# Reading a minibinder interface on an HxlR-type helix-turn-helix protein

The surface covered by the binder was mostly helical, with aromatic and aliphatic side chains lying among charged residues and short loops. It belonged to an HTH hxlR-type domain-containing protein from Eubacteriales, and the binder was an 88-residue, three-helix miniprotein. All structures and binding outcomes here were computed, and none was measured.

Target sequence: MKPQTTMTEGFKLIHDIFRLRWIPEIISTIGEGYHGYNEILSQIDFLSNTELNRKLKVLLERNVIDKKESEGYYLNEFGEDLHHIFKHFSDMSDKYLT

Starting binder: PPEPLTEEEVEGLYFAFFELVFIIVALRKTMSRELKYATDRLFDIYDEAQEAAEAGDYEGFTRAARRFRREFRRFLRDLREERARQAQ

Predicted structure:
């Protein structure tokens, strides 16, 4: 059996982004208004500079974020949609996680 | 060799992983260091499963997926207990 063939294309798109270590935390942090490199780094426990550099590059390549010179990293339209998924699920998790 | 996962079990694995992701995002500011280490271990197990699937190693995928489920159930139990203590 080939596990990856059981995913819809939409699910696979989101899964392939969220399965990368630190990506969910970085997206959420930027979506919460932390745009500077050091701001993002400080908000995520155990995240190293090497990992943050690598993952910001991935997010840029995947068209999830944009870099505004001298201002930092911002979610683009796709990134904002991903962030809204987190917010909705987080609200449900608070309600049902007990 | 372990019995292969059904389609439903594979889908259940992916949903459990997303549940982990959303728990991390929701609780990353209040979660204890011990539970944060547990989330890191869970990501490692999930990476092992995905690497096995990409390599066509379906026996390896099955083992890692079942280990993920066991460790995730343990994590949820520990998380529930920690949150109950924090509510005191």
């Amino acid at each position: 059996m080939k596990p990856q063939t059981t995913m819809t294309e939409g699910f696979k798109l989101i899964h392939d982004i969220f399965r990368l270590r630190w990506i969910p935390e970085i997206i959420s942090t930027i979506g919460e208004g932390y745009h500077g490199y050091n701001e993002i780094l400080s908000q995520i426990d155990f995240l190293s500079n090497t990992e943050l550099n690598r993952k910001l590059k991935v997010l840029l390549e995947r068209n999830v974020i944009d870099k505004k010179e001298s201002e930092g990293y911002y979610l683009n339209e796709f990134g904002e949609d991903l962030h809204h998924i987190f917010k909705h699920f987080s609200d449900m998790s608070d309600k049902y996680l007990t | 060799p372990p019995e292969p996962l059904t389609e439903e079990e594979v889908e259940g694995l992916y949903f459990a992983f997303f549940e982990l992701v959303f728990i991390i995002v929701a609780l990353r500011k209040t979660m204890s260091r011990e539970l944060k280490y547990a989330t890191d271990r869970l990501f490692d197990i999930y990476d092992e499963a995905q690497e096995a699937a990409e390599a066509g190693d379906y026996e390896g995928f099955t083992r890692a997926a079942r280990r993920f489920r066991r460790e995730f159930r343990r994590f949820l139990r520990d998380l529930r207990e920690e949150r109950a203590r924090q509510a005191q």

Each step made one or two swaps in the binder's parent sequence, meaning the best design up to that point, and was compared with that parent.

## 1. p.Val25Phe

Val25, on binder helix 1, lay against target Pro24 and Phe86. The predicted effect of phenylalanine was positive, and this variant became the parent sequence. The ring kept those partners and reached target Phe18, Ser28 and His83, probably filling space that valine had left empty.

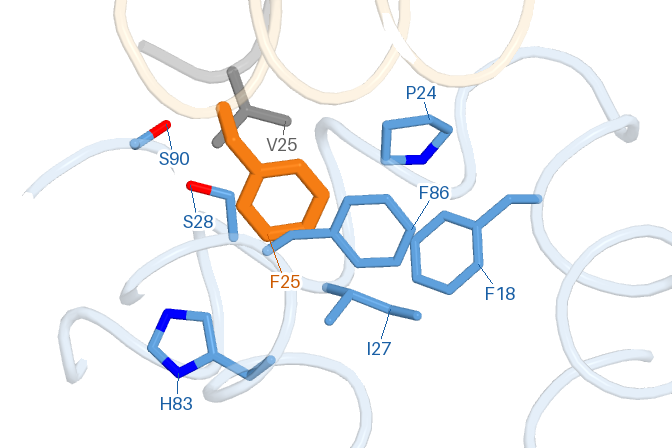
The p.Val25Phe swap near target Phe18, Pro24, Ser28, His83 and Phe86, with the old side chain gray, the new one orange and target residues blue. Dashes in these pictures mark polar contacts in a single prediction; a bond that most other predictions lack is treated as absent in the text.

## 2. p.Phe18Leu and p.Phe43Met

Binder Phe18 (helix 1) touched target Phe11, Ile14, His15 and Phe86, while binder Phe43 (helix 2) covered target Arg19, Leu20, Arg21 and Pro24. Together the swaps had a strongly negative predicted effect. The binder could no longer be placed reliably, perhaps for want of broad aromatic faces, though neither swap could be blamed alone.

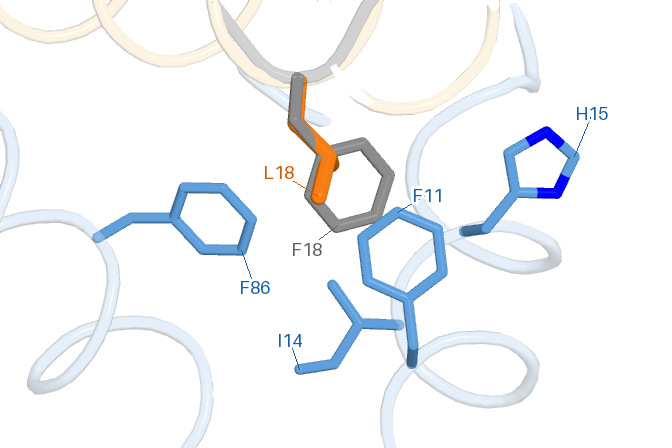
The p.Phe18Leu swap beside target Phe11, Ile14, His15 and Phe86.

## 3. p.Glu11Tyr

Glu11, on binder helix 1, had no consistent target partner. The predicted effect was neutral, so the parent stayed. Tyrosine touched target Thr6 and hydrogen-bonded to its backbone, but this peripheral loop apparently offered little.

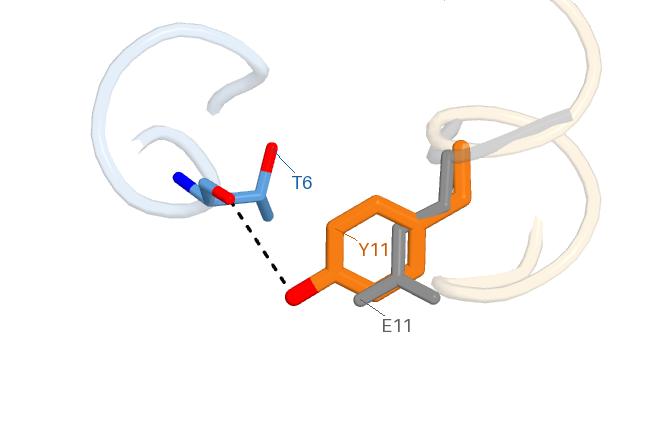
The p.Glu11Tyr swap beside target Thr6.

## 4. p.Phe17Trp and p.Tyr46Gln

Binder Phe17 (helix 1) rested on target Phe18 and Arg19, and binder Tyr46 (helix 2) both packed against and hydrogen-bonded to target His15. The pair's predicted effect was negative. Tryptophan added contact with His15, but glutamine left it for Arg19, and binder Asp47 lost its salt bridge to Arg19. Those polar losses may have mattered, although the swaps were not separated.

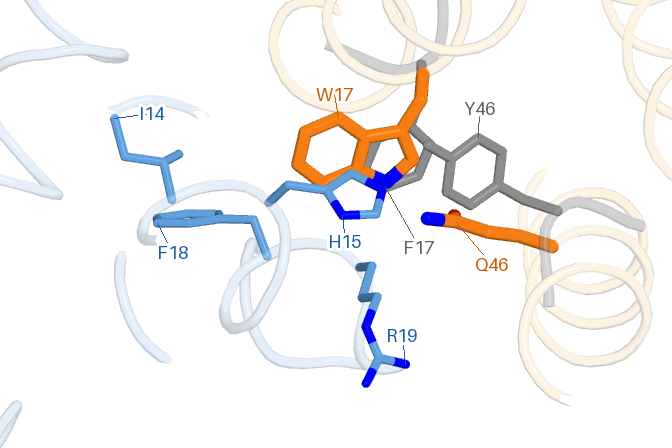
The p.Phe17Trp and p.Tyr46Gln swaps around target His15, Phe18 and Arg19.

## 5. p.Ile24Ser

Ile24, on binder helix 1, leaned on target Glu25. With serine, the predicted effect was sharply negative, and no dependable binding arrangement emerged. So modest a contact hardly explained this; isoleucine may also have supported the binder's own helical packing.

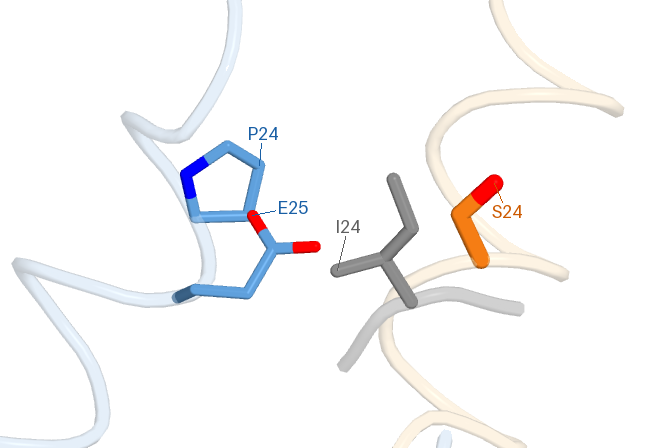
The p.Ile24Ser swap near target Pro24 and Glu25.

## 6. p.Tyr58Gln

In the parent, Tyr58 on binder helix 3 made no lasting target contact. The swap proved neutral in the prediction and was not kept. Glutamine found no steady partner either, suggesting that the position contributed little.

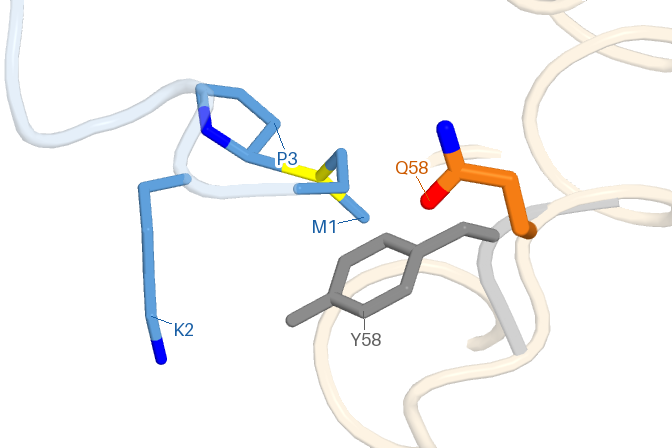
The p.Tyr58Gln swap near target Met1, Lys2 and Pro3.

## 7. p.Phe25Leu and p.Asp40His

Binder Phe25 touched target Phe18, Pro24, Ser28, His83 and Phe86, and binder Asp40 (helix 2) formed a salt bridge with target Arg21. The predicted effect came out negative. Leucine did not reach Phe18 or His83, while histidine exchanged the bridge for packing against target Trp22 and Phe46. Either loss could have been responsible, even though binder Asp44 now paired with Arg21.

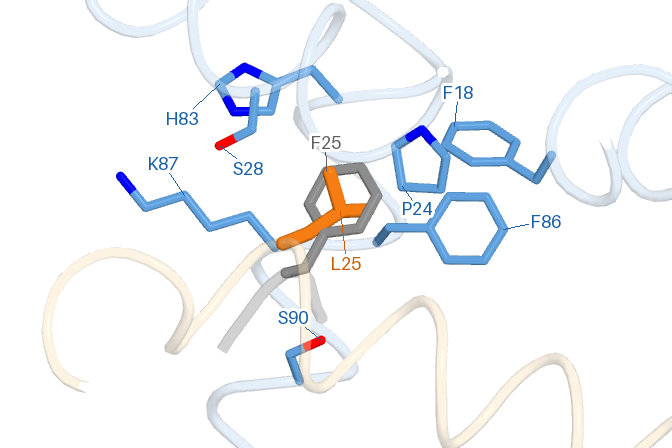
The p.Phe25Leu swap among target Phe18, Pro24, Ser28, His83 and Phe86.

## 8. p.Arg83Tyr

Arg83, on binder helix 3, only grazed target Asp94. Tyrosine gave a negative predicted effect and had no regular target contact. Charge attraction to Asp94 may have been lost, but so faint a contact left the explanation uncertain.

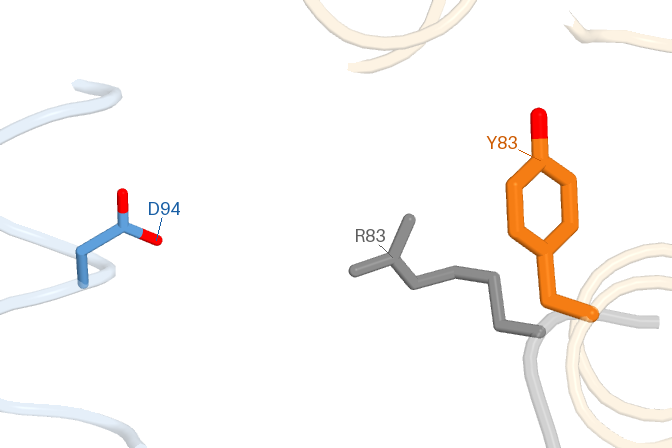
The p.Arg83Tyr swap near target Asp94.

## 9. p.Phe43Ala

Binder Phe43 spanned the target loop from Arg19 to Arg21, along with Pro24. For alanine, the predicted effect was negative. It merely brushed Arg21, and the bridge from binder Asp47 to target Arg19 disappeared. A methyl group was probably too small to cover the loop.

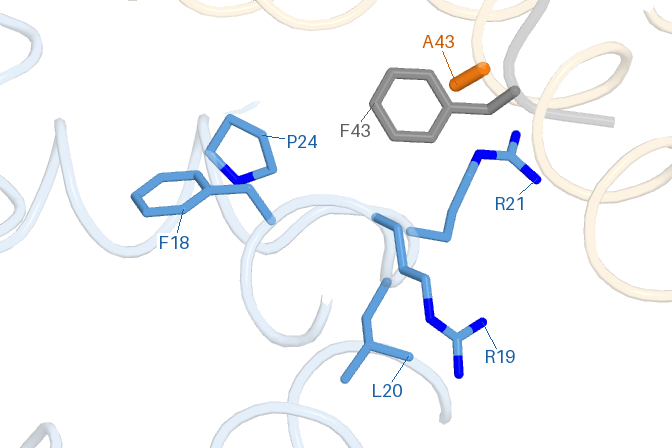
The p.Phe43Ala swap facing target Arg19, Leu20, Arg21 and Pro24.

## 10. p.Val21Pro

Val21, on binder helix 1, nestled against target Phe18, Pro24 and Phe86. A large negative effect was predicted, with no trustworthy docking. Proline lacks the amide hydrogen needed within a helix, so it probably distorted this central segment.

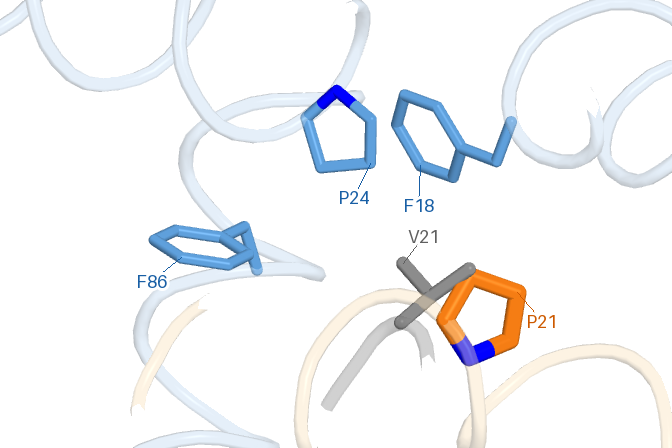
The p.Val21Pro swap among target Phe18, Pro24 and Phe86.

## 11. p.Arg33Val

Arg33, on binder helix 2, lay against target Phe46. The predicted effect was negligible, leaving the parent in place. Valine touched the same ring, so this contact apparently did not require a charge.

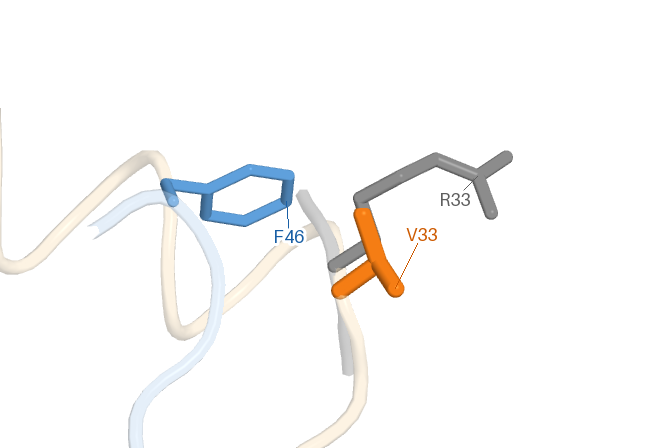
The p.Arg33Val swap beside target Phe46.

## 12. p.Tyr14Glu

Tyr14, on binder helix 1, packed against target Met7 and hydrogen-bonded to the backbone of target Pro3. Here the predicted effect was negative. Glutamate lost both interactions and only skimmed target Phe11 and His15. A shorter, charged side chain seemed a poor match for this largely nonpolar patch.

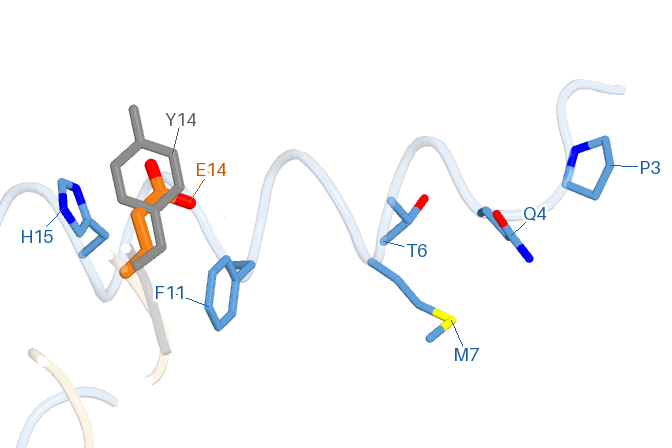
The p.Tyr14Glu swap near target Pro3, Met7, Phe11 and His15.

## 13. p.Tyr37Glu and p.Gln50Ile

On binder helix 2, Tyr37 touched target Phe46 and Gln50 touched target Arg19. The combined predicted effect was neutral, and neither swap was retained. Glutamate still met Phe46, while isoleucine contacted target His15 and Arg19. Both positions may have been tolerant, or opposing effects may have cancelled.

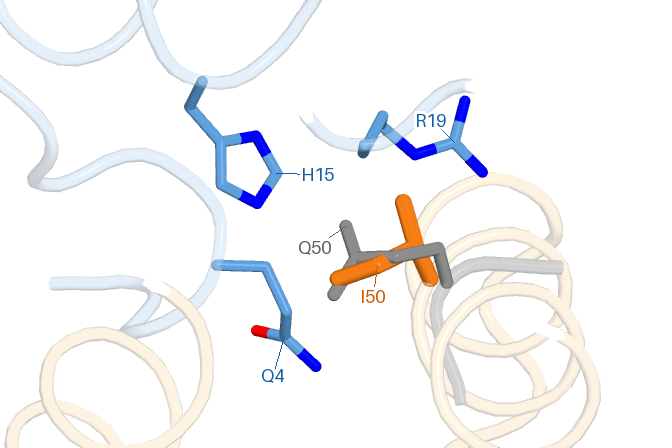
The p.Gln50Ile swap beside target His15 and Arg19.

## 14. p.Glu7Phe

Glu7, at the start of binder helix 1, contacted target Met1. No appreciable effect was predicted, so the parent stood. Phenylalanine settled on no target residue, suggesting that contact with the target's chain end was dispensable.

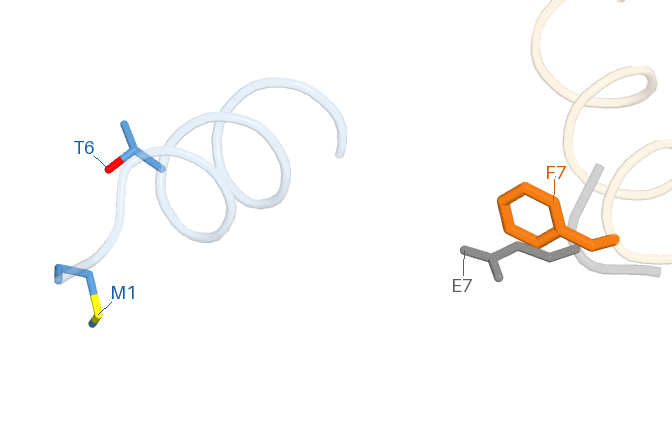
The p.Glu7Phe swap near target Met1 and Thr6.

## 15. p.Val21Lys

Binder Val21 sat in the nonpolar patch of target Phe18, Pro24 and Phe86. Lysine's predicted effect was strongly negative, and the complex could not be modelled with confidence. Unlike proline, lysine suits a helix, so the likelier problem was burying a long, charged side chain.

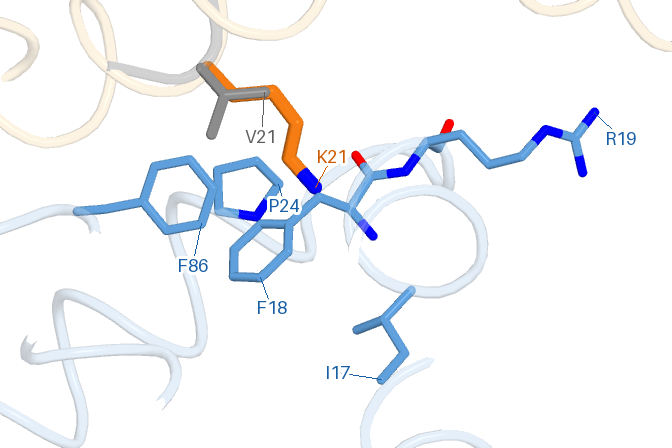
The p.Val21Lys variant laid onto the parent's pose, near target Phe18, Pro24 and Phe86.

## 16. p.Phe25Arg

Binder Phe25 occupied the site lined by target Phe18, Pro24, Ser28, His83 and Phe86. The predicted effect of arginine was heavily negative, with no convincing placement of the binder. Size alone evidently did not suffice, and a charge was probably costly in this mostly nonpolar site.

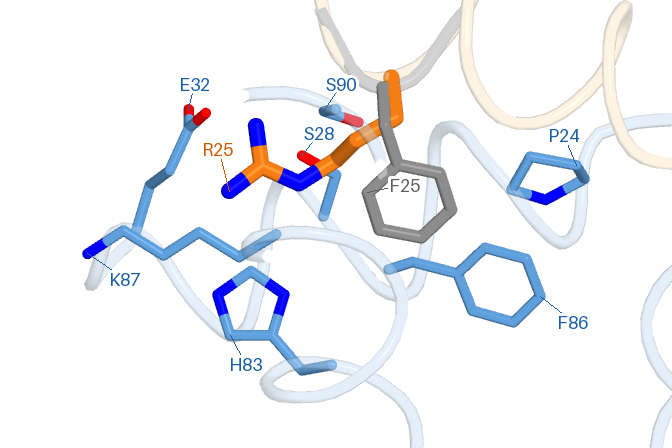
The p.Phe25Arg swap near target Pro24, Ser28, His83 and Phe86.

## 17. p.Arg28Lys

Arg28, on binder helix 1, touched target Glu25, formed a salt bridge with target Glu32, and hydrogen-bonded to target Ser28, Thr29 and the Gln43 backbone. The predicted effect was negative. Lysine paired with Glu25 but lost the rest. Its single amino group presumably could not replace arginine's broad array of hydrogen-bond donors.

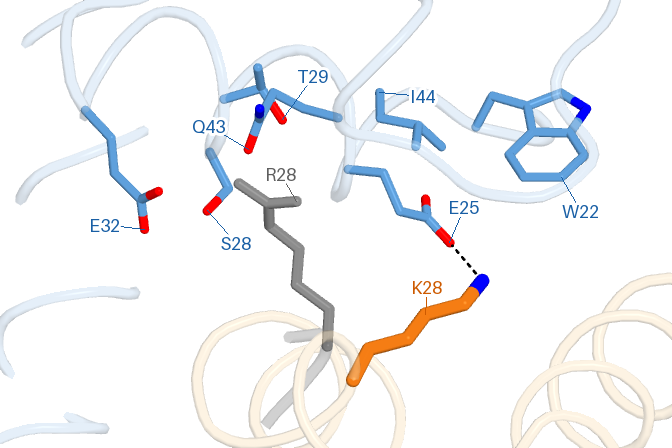
The p.Arg28Lys swap among target Glu25, Ser28, Thr29, Glu32 and Gln43.

## 18. p.Phe43Tyr

Binder Phe43 lay across target Arg19, Leu20, Arg21 and Pro24. Tyrosine produced a positive predicted effect and entered the parent sequence. It preserved that packing and added a hydrogen bond to the backbone of target Phe18, the likely source of the gain. Binder Ile24 also picked up contact with target Pro24.

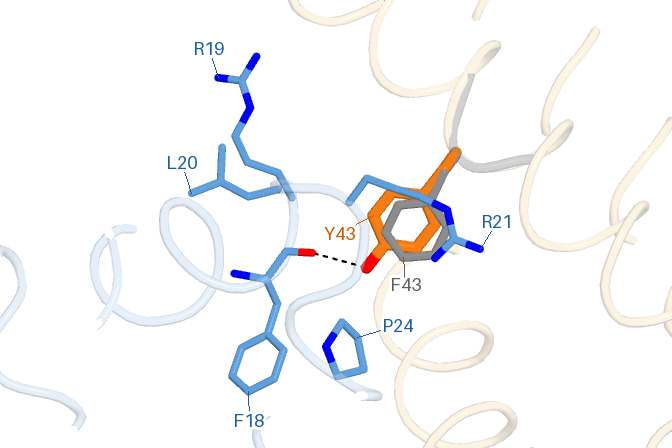
The p.Phe43Tyr swap beside target Phe18, Arg19, Leu20, Arg21 and Pro24.

## 19. p.Phe22Tyr and p.Gln50Met

Binder Phe22 (helix 1) rested on target Phe86 and Phe89, and binder Gln50 now touched target His15 and Arg19. The predicted effect was positive, and both swaps were carried forward. Tyrosine kept its aromatic partners and reached target Ser90, while methionine retained glutamine's partners. Some peripheral contacts faded. Wider coverage or better nonpolar packing may have helped, but neither swap could be credited alone.

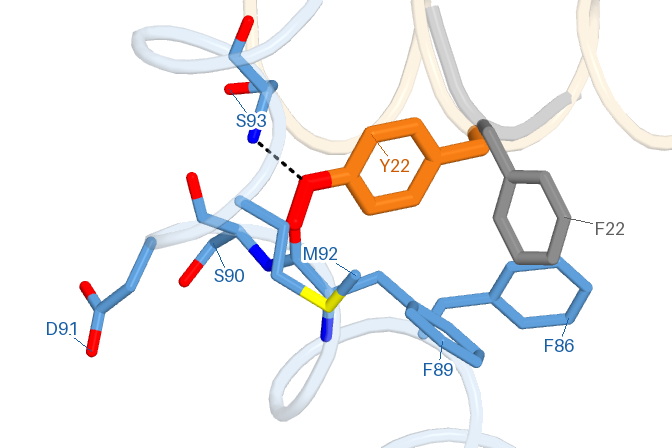
The p.Phe22Tyr swap near target Phe86, Phe89 and Ser90.

## What this target wants from a binder

The best design combined p.Phe22Tyr, p.Val25Phe, p.Phe43Tyr and p.Gln50Met. Its interface was confidently modelled, and its predicted binding was far better than that of the starting binder.

Final binder: PPEPLTEEEVEGLYFAFFELVYIIFALRKTMSRELKYATDRLYDIYDEAMEAAEAGDYEGFTRAARRFRREFRRFLRDLREERARQAQ

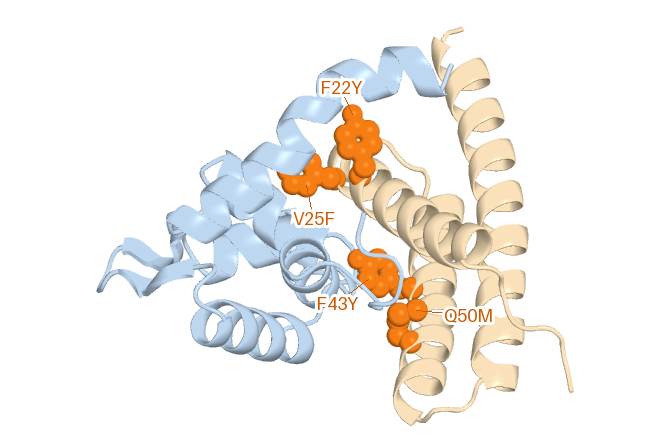
The final complex, with the target pale blue, the binder pale orange and side chains that differ from the start as orange spheres.

The predictions favored a nonpolar core on binder helix 1, facing target Phe18, Pro24 and Phe86: compact valine at position 21, isoleucine at 24 and phenylalanine at 25. Aromatic binder residues at 14, 17, 18 and 22 extended this face, although only position 14 was tested alone. On helix 2, they favored tyrosine at 43, covering the target's Arg19–Arg21 loop and bonding to nearby backbone. Methionine at 50 was supported only together with tyrosine at 22.

Around the core, the predictions favored arginine at binder position 28, facing target Thr29 and Glu32, and at 83, near target Asp94. The final model also paired binder Asp40 with target Arg21, binder Asp47 and Glu54 with target Arg19, and binder Tyr46 with target His15, though their separate contributions were untested.

Binder positions 7, 11, 33 and 58 tolerated the swaps tried without predicted gain. The changes to avoid, by these predictions, were positive charge at 21 or 25, glutamate at 14, proline at 21, lysine at 28, and very small side chains at 24 or 43.